# Mutating a nanobody against an IrrE N-terminal-like domain

The surface this nanobody covers is a set of strands bearing valines and leucines, bordered by loops and by a helix with acidic side chains. It belongs to an IrrE N-terminal-like domain-containing protein from Microbacteriaceae.

Target sequence: MGSYEPEAHLDALGVQLVEYPLRASNGLYVDDVRTVLVRPRLKKIHRRSVLAHEAAHAEARHRDVGLLLPKLEHFADLTAARRLIDAELLDDLRKWRHDPAEWCVELAVTPHLLRVYLAAS

Starting nanobody: QVQLQESGGGLVQPGGSLRLSCAASGSTISGKAVGWYRQAPGKQREPVAISLTETRALYAEPVKGRFTISRDNAQNKVYLQMNSLKPEDTAVYYCWLPGGRFRDLSWGQGTQVTVSS

In silico complex, binder last:
């Protein structure tokens, strides 16, 4: 199953991960301090998707990106989706499963990232 | 090795103020996120405030508008100004900063804040 691990990627980038109860989002990357903040107690699949998104910002060194920069957010979503989604498994799921909600569980990604992936295919 | 020493706690009446201080040694706080957590009796440690830069900070909802975090990078210190204190703010307050490894946070021993009539 998927070889991409967002926490290991953040560690390799020298980026700190801190749990903080953010109001407006589930994650935030702050380049000035090379830190990802993540909302505590997110479900495992949701946390994985959030961290992959923030790791994309960290890798690109996006400065203080907020909700005002839609193209940078789309870049992070697409990068995260491409790293998290096993394309071979998705092809198998399309053949043998008809419920997309089951695909998200098997792929271990959020519906949002799956939609981003499919739209870019 | 990072060493942290919190001070400034004490007993105060509701509506009062306290200023907490955290002196760091063994590592600079410059370029790092630093902050305060608190732990009330029988509860899990919860975040209070995080200083991201000299001018940017985040606050937990229960303390927003009442607490102010600040830092002095040159003196290697972090502060928490606590105004309009409520009994619900009673807790041991810990400062923290990165311990140099991923997810490895260093903590001080804490300073007790008690808000009571």
């Amino acid at each position: 199953m998927g070889s991409y691990e967002p926490e290991a990627h953040l560690d390799a980038l020298g980026v700190q991960l801190v749990e903080y109860p953010l109001r407006a989002s589930n994650g935030l990357y702050v380049d000035d301090v090379r830190t990802v903040l993540v909302r505590p107690r997110l479900k495992k699949i949701h946390r994985r998707s959030v961290l992959a998104h923030e790791a994309a910002h960290a890798e690109a060194r996006h400065r203080d990106v907020g909700l005002l920069l839609p193209k940078l957010e789309h870049f992070a979503d697409l990068t995260a989706a491409r790293r998290l989604i096993d394309a071979e498994l998705l092809d198998d799921l399309r053949k043998w499963r008809h419920d997309p909600a089951e695909w998200c569980v098997e792929l271990a990604v959020t519906p949002h990232l799956l939609r981003v992936y499919l739209a870019a295919s | 090795q990072v060493q942290l020493q919190e001070s400034g706690g004490g007993l105060v009446q509701p509506g009062g103020s306290l200023r907490l201080s955290c002196a760091a040694s063994g590592s600079t706080i410059s370029g790092k996120a630093v902050g305060w957590y608190r732990q009330a009796p029988g509860k899990q440690r919860e975040p209070v405030a995080i200083s991201l830069t000299e001018t940017r900070a985040l606050y937990a909802e229960p303390v927003k508008g009442r607490f102010t975090i600040s830092r002095d990078n040159a003196q290697n210190k972090v502060y928490l100004q606590m105004n309009s204190l409520k009994p619900e703010d009673t807790a041991v307050y810990y400062c923290w900063l990165p311990g140099g490894r991923f997810r490895d946070l260093s903590w001080g021993q804490g300073t007790q804040v008690t808000v009571s009539s």

Numbering is sequential along each chain and follows no antibody scheme. The structures are modeled, so every effect on binding is a prediction.

At the start, the binder's CDR3 lies against the target's helix and the strand from Gln16 to Val18, while CDR2 and framework residues surround target Tyr20. Each mutant is made from and compared with the reference, the best design so far.

## A33V/R56H/F102L

Binder Ala33 grazes target Val33 and Thr35, and binder Arg56 grazes target Leu28 and Val30. Binder Phe102 rests on target Glu7, Leu10, Asp11 and Val15 through Leu17. With all three replaced, predicted affinity is far lower. No reliable binding pose emerges, and no single mutation can be blamed.

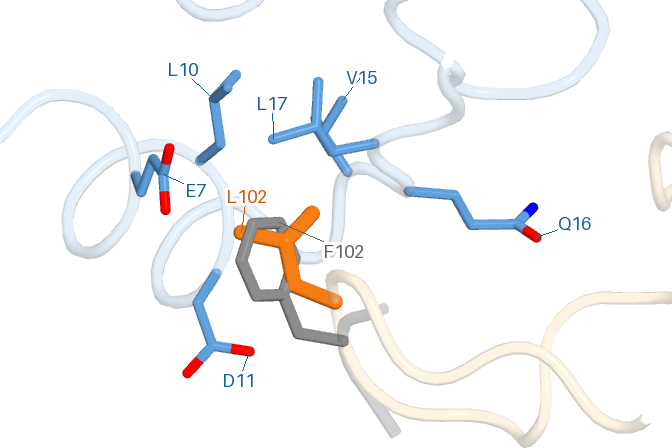
F102L, with the old side chain gray, the new one orange, and target Glu7, Leu10, Asp11 and Val15 through Leu17 blue. Only one of the repeated predictions is pictured each time, with dashes for its possible hydrogen bonds; only those that persist from model to model count as bonds in the text.

## A33Q/I50W/P98H

Binder Ala33 changes together with Ile50, which contacts target Tyr20, and binder Pro98, which contacts target Gln16. This mutant is a much poorer predicted binder. Its placement is uncertain; three larger side chains may crowd the interface.

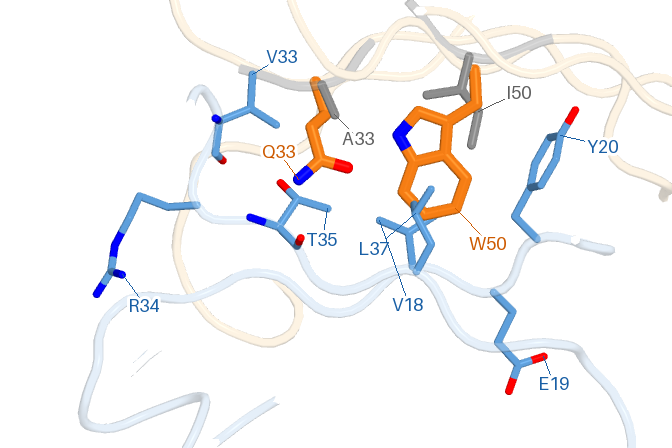
I50W and A33Q, overlaid on the reference pose near target Tyr20, Val33, Thr35 and Leu37.

## P98D

Binder Pro98, lying against target Gln16, becomes aspartate. The mutation is predicted to be severely damaging, and the complex cannot be modeled with confidence. Proline may help shape CDR3, whereas aspartate frees the backbone and puts a charge near target Val18.

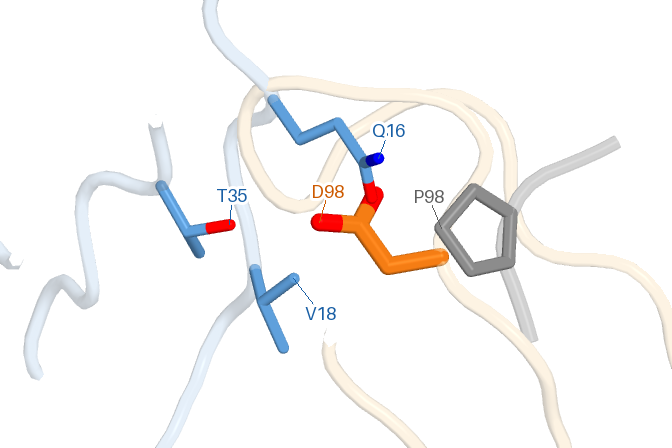
P98D, overlaid on the reference pose beside target Gln16, Val18 and Thr35.

## A33V

In CDR1, binder Ala33 only just reaches target Val33 and Thr35. With valine here, predicted affinity is much higher, and this mutant becomes the reference.

The valine packs against both residues, probably because its extra methyl groups fill a gap. Binder Arg103 gains a backbone hydrogen bond to target Gln16 and a salt bridge to target Glu19, while binder Phe102 loses contact with that glutamine. The first mutant's loss therefore cannot be due to A33V alone.

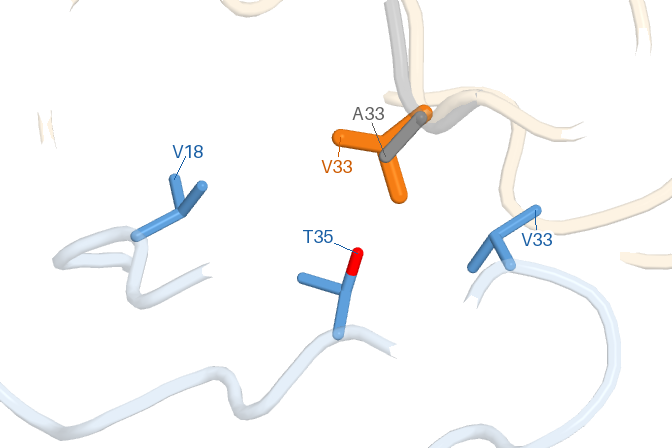
A33V beside target Val18, Val33 and Thr35.

## F102L

Binder Phe102 spans target Glu7, Leu10 and Asp11 on the helix and Leu17 on the strand. Leucine makes a poorer predicted binder. It keeps only the Glu7 and Leu17 contacts, and binder Arg103 loses its backbone bond to target Gln16. The broad aromatic ring seems to cover this junction better than a smaller, branched side chain.

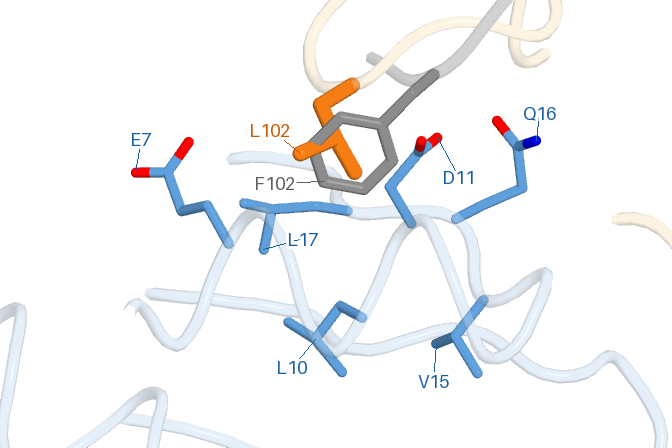
F102L among target Glu7, Leu10, Asp11 and Leu17.

## K32G

Binder Lys32, which brushes target Val33, becomes glycine. Predicted affinity is far lower, and no dependable pose is found. So slight a contact does not explain the loss, though glycine might loosen CDR1 in this design.

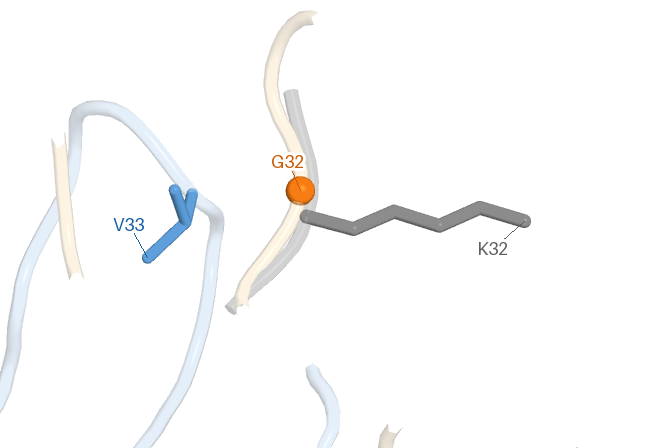
K32G, overlaid on the reference pose near target Val33.

## L58E

In CDR2, binder Leu58 rests against target Tyr20. Glutamate is predicted to be advantageous and joins A33V in the reference.

The new side chain only skims target Tyr20, Leu22 and Arg23. Elsewhere, binder Tyr37 and Trp96 gain packing against that tyrosine, and binder Arg56 forms a salt bridge with target Asp64. A negative charge may suit the neighborhood of target Arg23, although the glutamate makes no salt bridge to it.

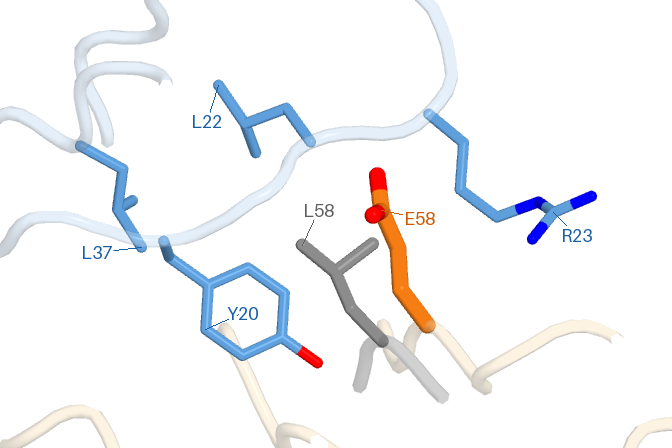
L58E beside target Tyr20, Leu22 and Arg23.

## G31S/L52I/Y59P

Binder Gly31 lightly touches target Asp32 and Val33, binder Leu52 lies on target Leu37, and binder Tyr59 grazes target Arg23. The triple mutant is a better predicted binder, and all three mutations are carried forward.

Binder Ile52 covers both target Val30 and Leu37, while the serine and proline remain peripheral. Binder Ile50 also reaches target Leu37, and binder Glu58 gains a backbone hydrogen bond to target Tyr20 and contact with Leu22. Binder Tyr37 and Trp96 lose their packing on that tyrosine. CDR2 plausibly fits more closely, but the credit cannot be divided.

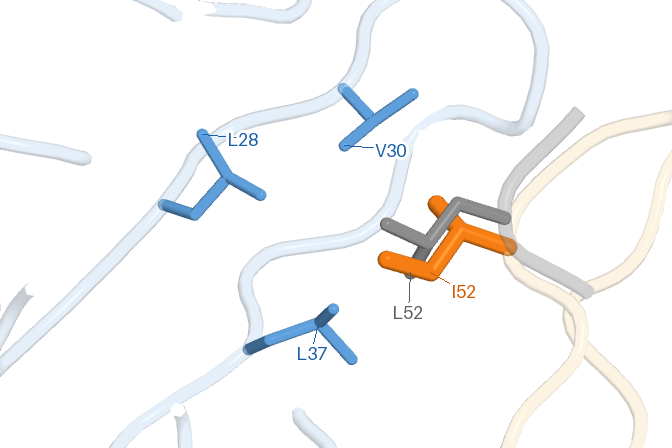
L52I facing target Leu28, Val30 and Leu37.

## S30E/V33I/I50T

Binder Ser30 skims target Val33, binder Val33 sits on target Val33 and Thr35, and binder Ile50 bridges target Tyr20 and Leu37. Together the mutations are predicted to be very damaging.

Binder Glu30 has no stable contact, and binder Ile33 shifts to target Leu37, which binder residues 50 and 52 no longer cover. Binder Thr50 forms a hydrogen bond to target Tyr20, but binder Glu58 loses its bond to target Arg23 and its packing on Leu22. The new polar bond apparently cannot repay the disturbed packing.

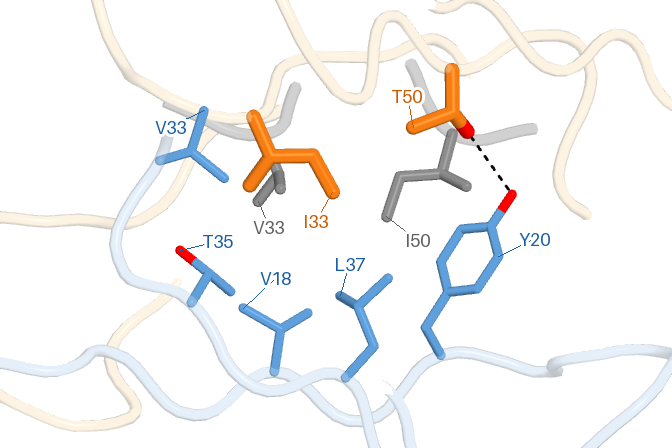
V33I and I50T near target Tyr20, Val33, Thr35 and Leu37.

## V33M

Binder Val33, seated on target Val33 and Thr35, becomes methionine. Predicted affinity is lower. Methionine keeps both contacts and adds target Val30 and Leu37, so the contacts do not explain the decline. A long, flexible chain may cost more to immobilize than compact valine.

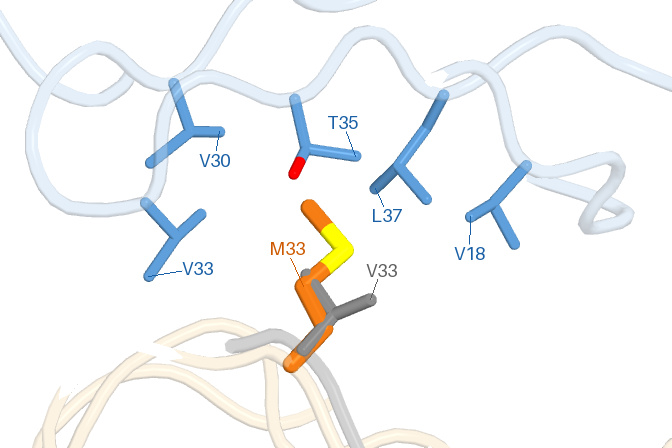
V33M among target Val30, Val33, Thr35 and Leu37.

## L105E

Binder Leu105 in CDR3 makes marginal contact with target Val18. Glutamate here is predicted to be damaging. It finds no steady partner, and binder Pro98 and Arg101 trade contacts with target Gln16 for target Val18 and Asp11, respectively. A charge beside this nonpolar spot may displace the loop.

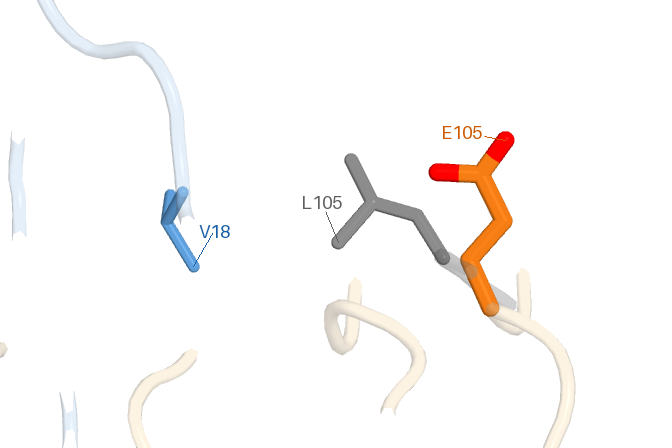
L105E near target Val18.

## S31G/E58L/F102L

Two binder positions revert: Ser31, which brushes target Val33, and Glu58, which lies along target Tyr20, Leu22 and Arg23. Binder Phe102, at the junction of helix and strand, again becomes leucine. The result is a poorer predicted binder.

Binder Leu58 cannot make glutamate's hydrogen bond to the target Arg23 backbone, and binder Leu102 retains only target Asp11. Binder Arg101 and Arg103 lose their backbone bonds to target Gln16. Despite new salt bridges elsewhere, the outcome agrees with the single mutants at 58 and 102.

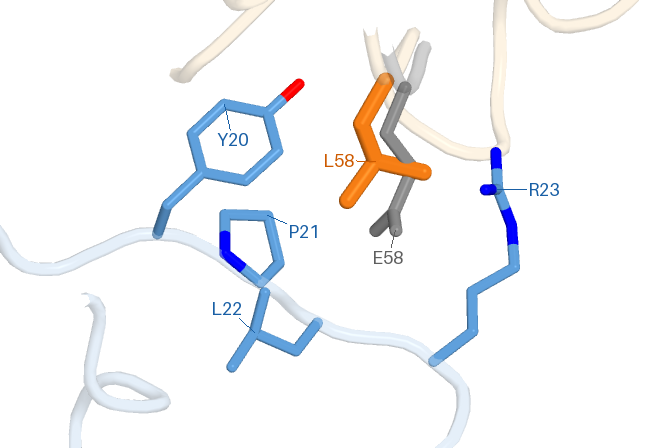
E58L along target Tyr20, Pro21, Leu22 and Arg23.

## S31R

Binder Ser31, at the edge of target Val33, becomes arginine. The mutation is predicted to be tolerated, but without a clear gain the reference keeps serine. Arginine merely brushes target Asp32 and Val33 and forms no salt bridge, probably remaining mostly in solvent.

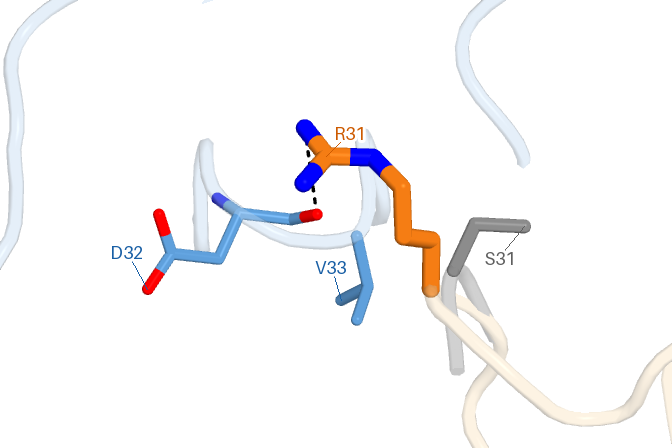
S31R near target Asp32 and Val33.

## S30Q/V33N/R56S

Binder Ser30 and Arg56 touch the target only lightly, whereas binder Val33 packs against target Val33 and Thr35. Predicted affinity is much lower for this combination, which yields no trustworthy pose. A polar amide in valine's largely nonpolar site is a plausible cause, but it is not tested alone.

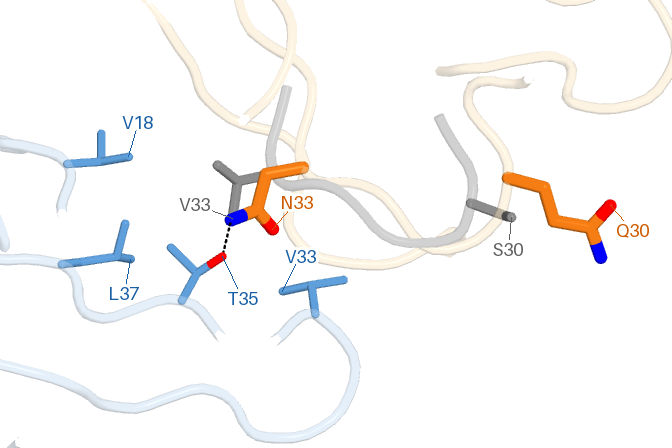
V33N and S30Q, overlaid on the reference pose near target Val18, Val33, Thr35 and Leu37.

## G99H

Binder Gly99 makes a backbone hydrogen bond to target Gln16. With histidine, predicted affinity is about the same, and the reference stands. Histidine has no lasting target contact, and binder Arg101 also loses its bond to that glutamine, suggesting that not every hydrogen bond here is essential.

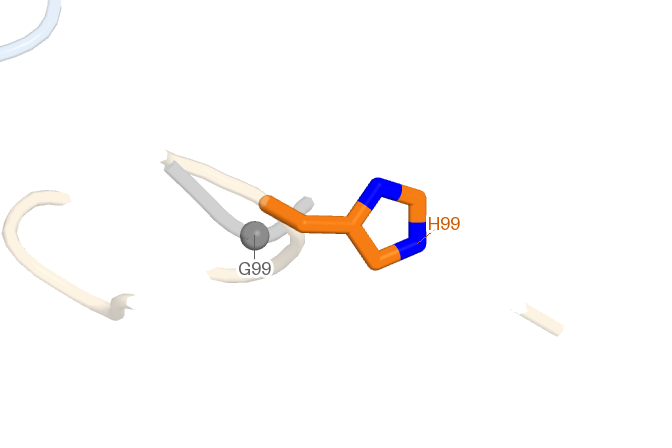
G99H in the binder, with no target residue close enough to be drawn.

## I52R

Binder Ile52 covers target Val30 and Leu37. Arginine makes a far poorer predicted binder. It keeps both contacts and adds target Leu28, but all three partners are hydrophobic. The likely penalty comes from drawing a charge out of water with nothing to pair it with.

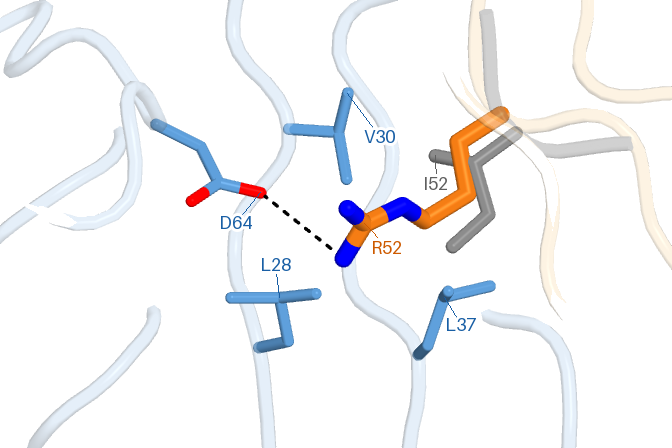
I52R with target Leu28, Val30, Leu37 and Asp64.

## K32G in the current reference

Binder Lys32 still brushes target Val33 when glycine is tried again. This time the mutation is predicted to be tolerated, though it is not kept. Glycine retains the glancing contact, while binder Val33 loses its packing on target Val33 and binder Gly99 its bond to target Gln16. The mutations adopted since the earlier attempt may steady the complex enough to absorb the change.

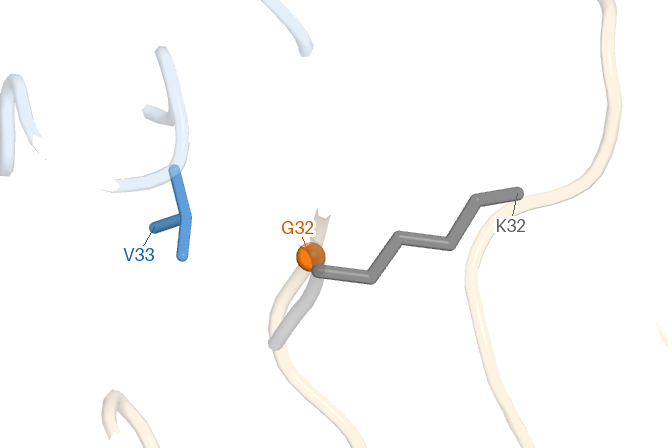
K32G beside target Val33.

## The final design: G31S/A33V/L52I/L58E/Y59P

The best design overall carries these five mutations. Its predicted affinity is far higher than that of the starting nanobody, and its interface is modeled with confidence.

Final nanobody: QVQLQESGGGLVQPGGSLRLSCAASGSTISSKVVGWYRQAPGKQREPVAISITETRAEPAEPVKGRFTISRDNAQNKVYLQMNSLKPEDTAVYYCWLPGGRFRDLSWGQGTQVTVSS

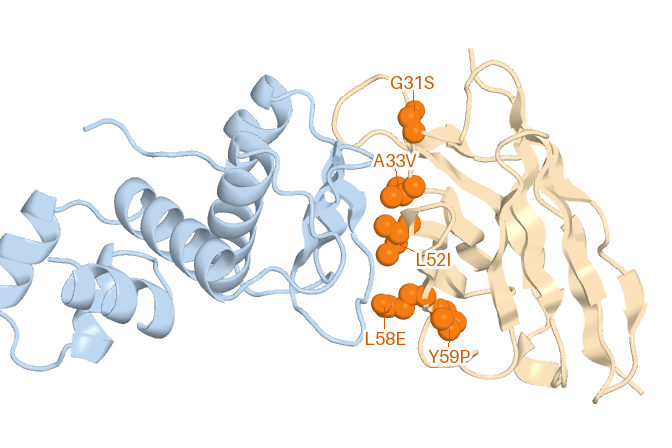
The final complex, with the target pale blue, the binder pale orange and side chains that differ from the start as orange spheres.

## What this target wants from a binder

The predictions favor compact, branched hydrophobic side chains over target Val30, Val33, Thr35 and Leu37. Valine at binder position 33 has the clearest support, outperforming both alanine and methionine. Isoleucines at 50 and 52 complete this patch, although their individual benefit is less certain.

Along the target loop from Tyr20 to Arg23, the models prefer glutamate to leucine at binder position 58, with binder Tyr37, Pro47 and Ala60 supplying framework contacts nearby. In CDR3 they favor keeping proline at 98, phenylalanine at 102 and leucine at 105, while binder Arg103 pairs with target Glu7 and Glu19.

The predictions argue against arginine at binder position 52, acidic residues at 98 or 105, a long side chain at 33 and leucine at 102. Positions 31 and 99 appear more permissive, while tolerance of glycine at 32 depends on the rest of the design.